# Fitting an antibody Fv to a Pseudomonas colicin E3-like ribonuclease domain

A loop lysine stood out at this site on a Pseudomonas colicin E3-like ribonuclease domain-containing protein, offering both a charged tip and a greasy stem.

Target: MALLGRTPGGVLAGAKGVLPGNQTVAEFEKSLSRMPPGERVAQIKEAANNFSAAYGFTKDGKLSKLNGRDVYKGQDGNLYALDTQHGRFEVVSSKNGKHIGEVDFNLQKTKPSDKSGGHDLRLK

Starting Fv: VH: QVQLQQSGAELVKPGASVKISCKASGYTSTGSWTNWVKQRPGKGLEWIGQILPGIGVANYNGKFKGKATLTADKSSSTAYMQFSSLTSEDSAVYFCARNEQLAIWYFAYWGQGTTLTVSS VL: DIQMTQTTSSLSASLGDRVSISCRASQDISDELNWYQQKPDGTVKLLIHYASDLQSGVPSRFSGSGFGTDYSLTITNLEQEDIATYFCQQDLYGPWTFGAGTKLEIK

Numbering is sequential along each chain. All structures and binding effects were predicted from modelled interfaces, not measured.

That lysine, target Lys109, initially lay against heavy-chain Trp105 and formed salt bridges with light-chain Glu32 and Asp91. Nearby, the heavy chain covered target Tyr55, Phe57 and Leu107.

## 1. Heavy-chain N59D

Asn59 in CDR-H2 hydrogen-bonded to target Gln108. Following N59D, the Fv was predicted to bind less tightly than the starting design, which was kept. No reliable pose emerged, so the cause is uncertain, but aspartate adds a charge and lacks the amide's hydrogen-bond donor.

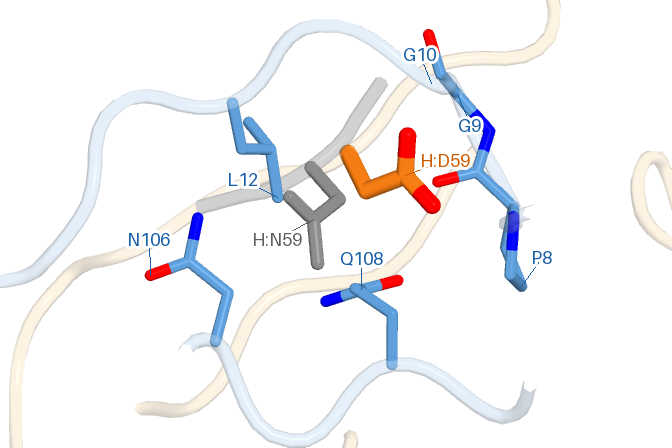
Heavy-chain N59D near target Asn106 and Gln108, with the old side chain gray, the new one orange and target residues blue. The close-ups each come from a single predicted structure, whose polar contacts are dashed; only those that persist from model to model count as bonds in the text.

## 2. Heavy-chain V57L, light-chain Y93I

Heavy-chain Val57 in CDR-H2 rested on target Gly14, while light-chain Tyr93 in CDR-L3 had no consistent contact. V57L/Y93I enhanced predicted affinity, making this the best design so far.

In a shifted pose, Leu57 met target Asn106, and Ile93 still had no steady partner. Light-chain Tyr50 and Trp96 gained contact with target Lys115 and Lys109, respectively. Leucine's reach may have helped, but neither mutation was tested alone.

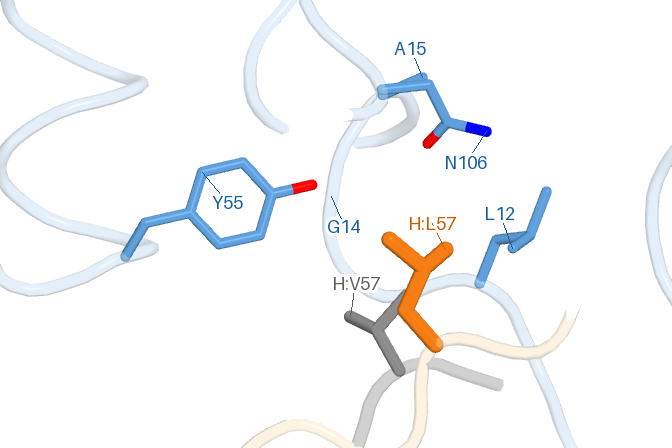
Heavy-chain V57L near target Gly14, Ala15, Tyr55 and Asn106.

## 3. Light-chain G94R

Gly94 in CDR-L3 had no persistent target contact. The G94R mutant fell far below the best design so far in predicted binding and was dropped. It gave no trustworthy pose; possibly a long, positive side chain was hard to accommodate near target Lys109.

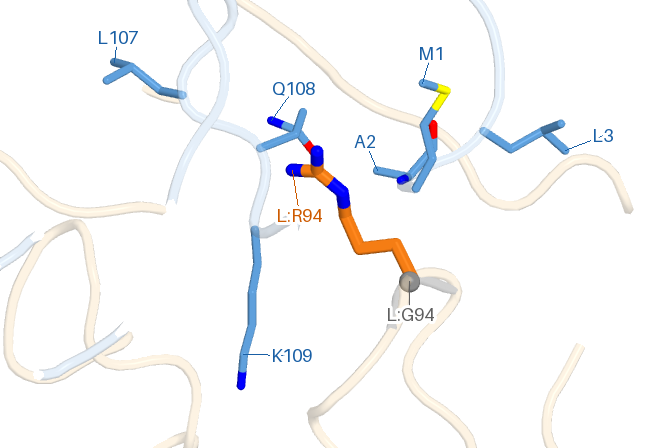
Light-chain G94R laid onto the earlier design's pose, near target Leu107, Gln108 and Lys109.

## 4. Light-chain G94I

The same unengaged glycine became isoleucine. Following G94I, the Fv was expected to bind about as tightly as the best design so far, which stayed. The pose moved, and Ile94 settled against target Gln108 while heavy-chain Asn59 lost that contact, perhaps an even trade.

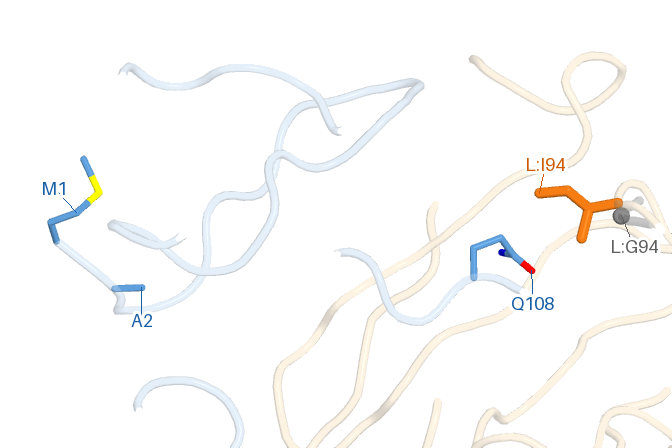
Light-chain G94I near target Met1, Ala2 and Gln108.

## 5. Heavy-chain G31F

Gly31 in CDR-H1 only grazed target Asp76. G31F greatly enhanced predicted affinity and was carried forward.

Phe31 lay against target Gln75 and Asp76, probably covering surface that glycine left open. The pose also shifted: heavy-chain Asn59 hydrogen-bonded to the target Asn106 backbone, heavy-chain Trp105 reached target Ile100, and light-chain Ile93 reached target Thr110. These gains apparently outweighed losing heavy-chain Gln101's hydrogen bond to target Asn78, heavy-chain Ala103's contact with target Val91, and light-chain Tyr50's with target Lys115.

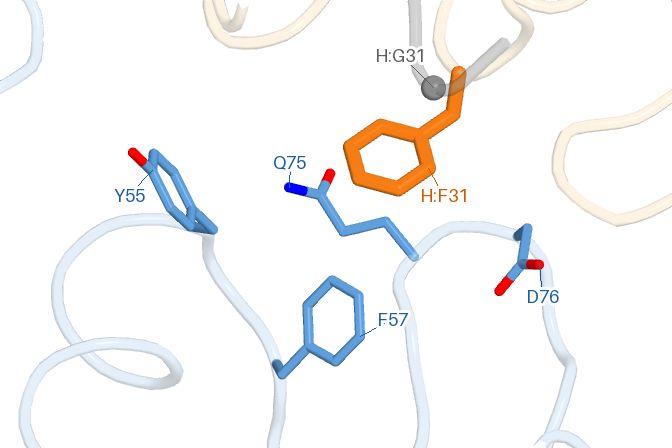
Heavy-chain G31F near target Tyr55, Phe57, Gln75 and Asp76.

## 6. Heavy-chain W33G

Trp33 in CDR-H1 pressed against target Leu107. The W33G mutant badly underperformed the best design so far in predicted binding and was discarded. No dependable pose was found, but removing the indole presumably deprived that leucine of a broad hydrophobic partner.

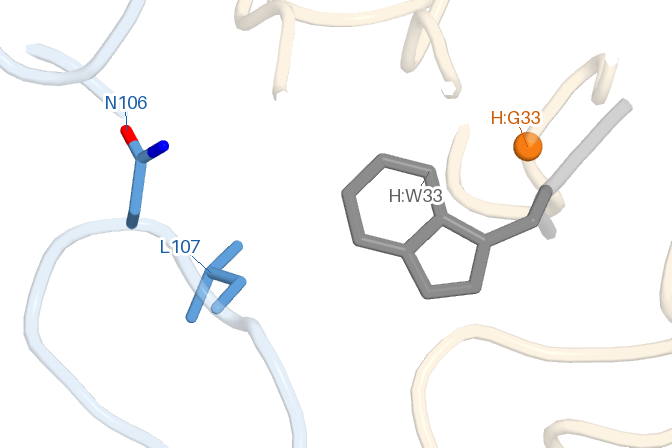
Heavy-chain W33G near target Asn106 and Leu107.

## 7. Light-chain L92A

Leu92 in CDR-L3 sat against target Pro112. Following L92A, the Fv was predicted to bind more tightly, and it became the best design so far.

Ala92 kept the proline contact as the pose adjusted. Light-chain Asp31 regained a salt bridge to target Lys115, and light-chain Glu32 hydrogen-bonded to the backbone and side chain of target Ser113. The smaller residue probably let CDR-L1 approach this loop more favorably.

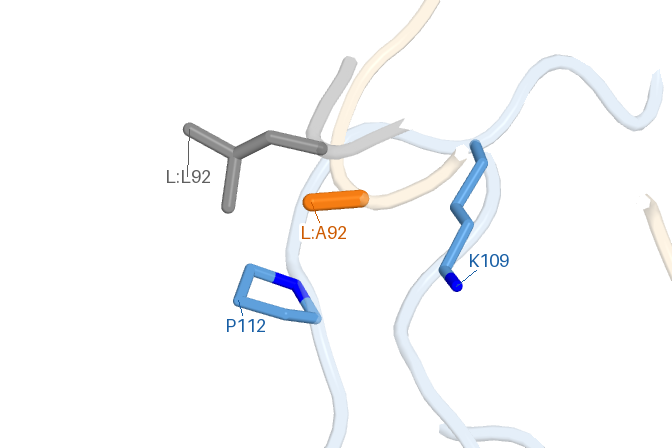
Light-chain L92A near target Lys109 and Pro112.

## 8. Heavy-chain G54L

Gly54 in CDR-H2 had no lasting target contact. G54L was roughly neutral for predicted affinity and was not kept. Leu54 merely brushed target Gln75, suggesting a peripheral position, and a new contact between heavy-chain Phe31 and target Phe57 brought no clear benefit.

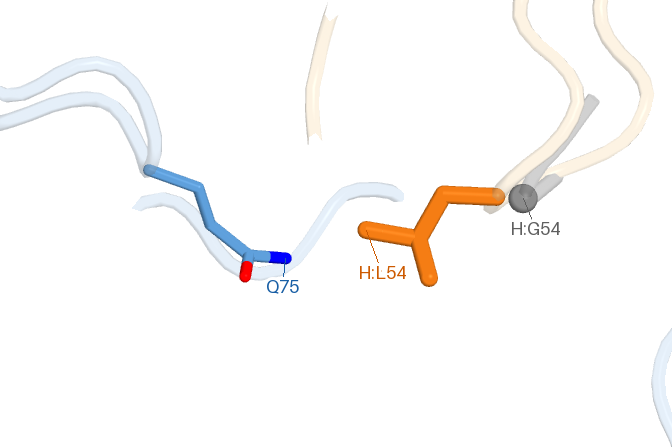
Heavy-chain G54L near target Gln75.

## 9. Heavy-chain I55V

Ile55 in CDR-H2 leaned on target Tyr55. The I55V mutant roughly matched the best design so far in predicted binding, so isoleucine stayed. Valine retained the contact, suggesting that either branched hydrophobic side chain could serve the ring.

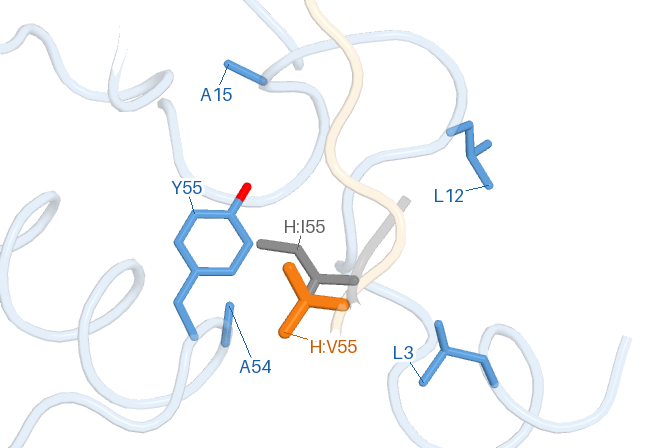
Heavy-chain I55V near target Ala15, Ala54 and Tyr55.

## 10. Light-chain G94S

By now, Gly94 shared a backbone-to-backbone hydrogen bond with target Lys109. Following G94S, the Fv was expected to bind about as tightly as the best design so far, and glycine was retained.

Ser94 preserved that bond and added one to target Gln108, while light-chain Ser30 bonded to the target Ser113 backbone. Such bonds may do little more than replace bonds to water.

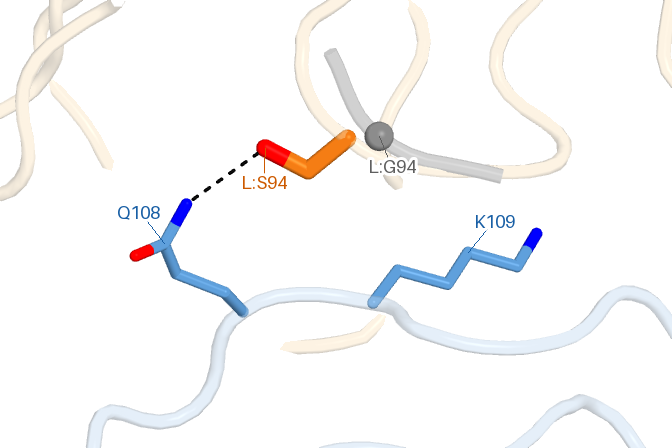
Light-chain G94S near target Gln108 and Lys109.

## 11. Heavy-chain W105F

Trp105 in CDR-H3 spanned target Ile100 and Lys109. W105F sharply reduced predicted affinity and was rejected. Phe105 kept the lysine but lost the isoleucine, and light-chain Ile93 lost contact with target Pro112. The smaller ring probably could not bridge the same gap.

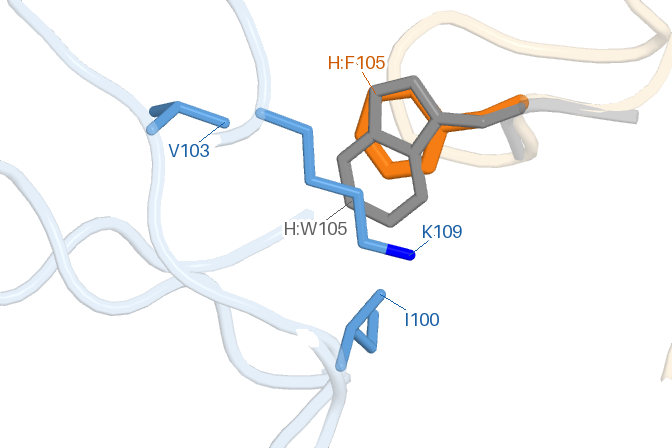
Heavy-chain W105F near target Ile100, Val103 and Lys109.

## 12. Heavy-chain L102F, light-chain S30L

Heavy-chain Leu102 in CDR-H3 nestled among target Phe57, Asp76 and Leu107, and light-chain Ser30 in CDR-L1 touched target Pro112. The L102F/S30L mutant underperformed the best design so far in predicted binding and was set aside.

Phe102 exchanged target Phe57 for Tyr80, while Leu30 stayed on the proline. As the pose shifted, heavy-chain Phe31 picked up target Phe57 and Asp76, but light-chain Asp31 lost its salt bridge to target Lys115. Added bulk at either position could have been responsible.

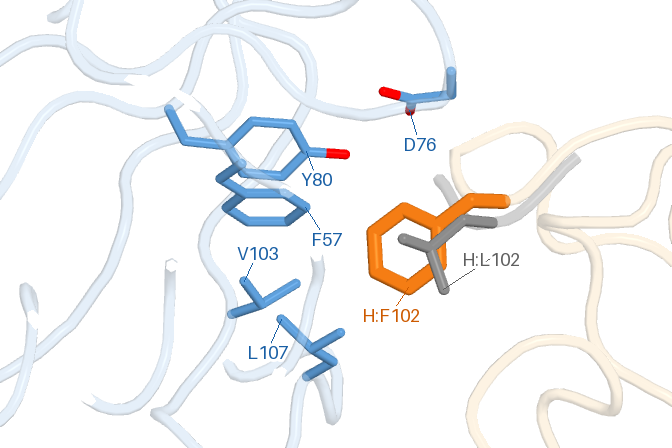
Heavy-chain L102F near target Phe57, Asp76, Tyr80 and Leu107.

## 13. Light-chain P95A

Pro95 in CDR-L3 only skimmed target Gln108. Following P95A, predicted binding stayed about level with the best design so far, so proline remained. Alanine's contact was equally faint, suggesting that the proline ring contributed little.

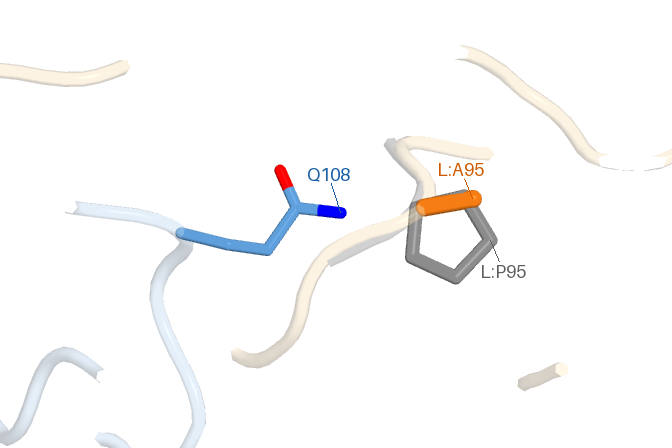
Light-chain P95A near target Gln108.

## 14. Heavy-chain L57Y/A103Q

Leu57 in CDR-H2 now fitted against target Ala15, Tyr55, Asn106 and Leu107. Ala103 in CDR-H3 lightly touched target Asp76, Asn78, Tyr80, Val91 and Ile100. L57Y/A103Q greatly reduced predicted affinity relative to the best design so far and was not adopted.

Tyr57 kept target Tyr55, gained Gly14 and hydrogen-bonded to Asn106, but lost Ala15 and Leu107. Gln103 hydrogen-bonded to target Tyr80 and pressed against it and Val91. Lost hydrophobic fit or the cost of burying polar groups may have outweighed the new bonds, though neither mutation can be blamed individually.

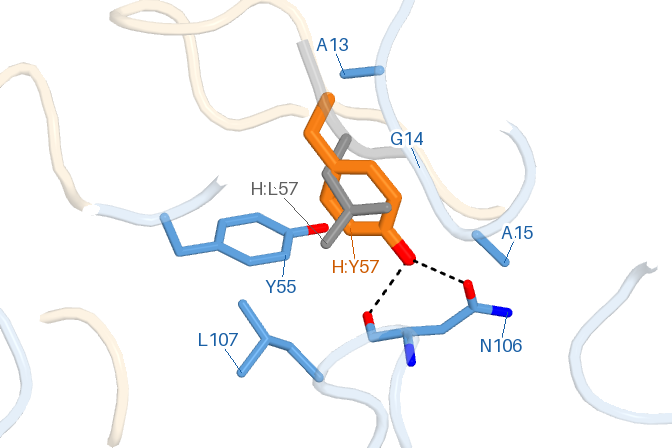
Heavy-chain L57Y near target Gly14, Ala15, Tyr55, Asn106 and Leu107.

## The final design and what this target wants

Mutant 7 was the overall best, carrying heavy-chain G31F/V57L and light-chain L92A/Y93I. It had a confidently modelled interface and far better predicted binding than the start.

Final Fv: VH: QVQLQQSGAELVKPGASVKISCKASGYTSTFSWTNWVKQRPGKGLEWIGQILPGIGLANYNGKFKGKATLTADKSSSTAYMQFSSLTSEDSAVYFCARNEQLAIWYFAYWGQGTTLTVSS VL: DIQMTQTTSSLSASLGDRVSISCRASQDISDELNWYQQKPDGTVKLLIHYASDLQSGVPSRFSGSGFGTDYSLTITNLEQEDIATYFCQQDAIGPWTFGAGTKLEIK

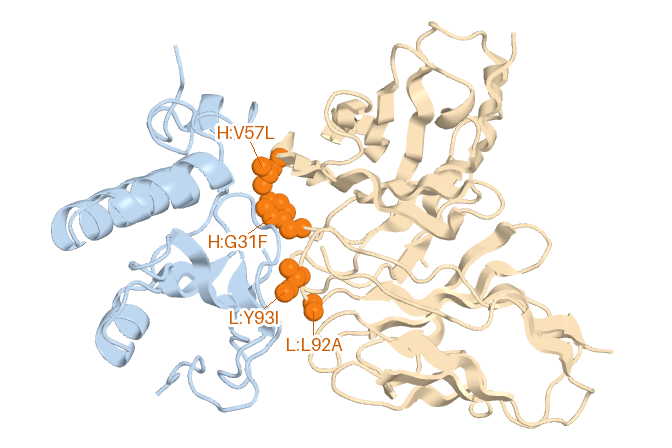
The final complex, with the target pale blue, the Fv pale orange and side chains that differ from the start as orange spheres.

On the heavy chain, the predictions favored large aromatics: Phe31 against target Gln75, Trp33 on target Leu107, and Trp105 across target Ile100 and Lys109. Aliphatic heavy-chain residues completed the patch, with isoleucine or valine at 55 on target Tyr55, and Leu57 and Leu102 around target Leu107. Heavy-chain 59 did better as a neutral amide than as an acid.

On the light chain, they favored a small residue at 92 against target Pro112, with acidic Asp31 and Glu32 meeting target Lys115 and Lys109. Light-chain 94 tolerated glycine, serine or isoleucine.

The predictions argued against shrinking either heavy-chain tryptophan, placing arginine at light-chain 94, or using the bulkier pairs L102F/S30L and L57Y/A103Q. Extra hydrogen bonds alone were no guarantee of better predicted binding.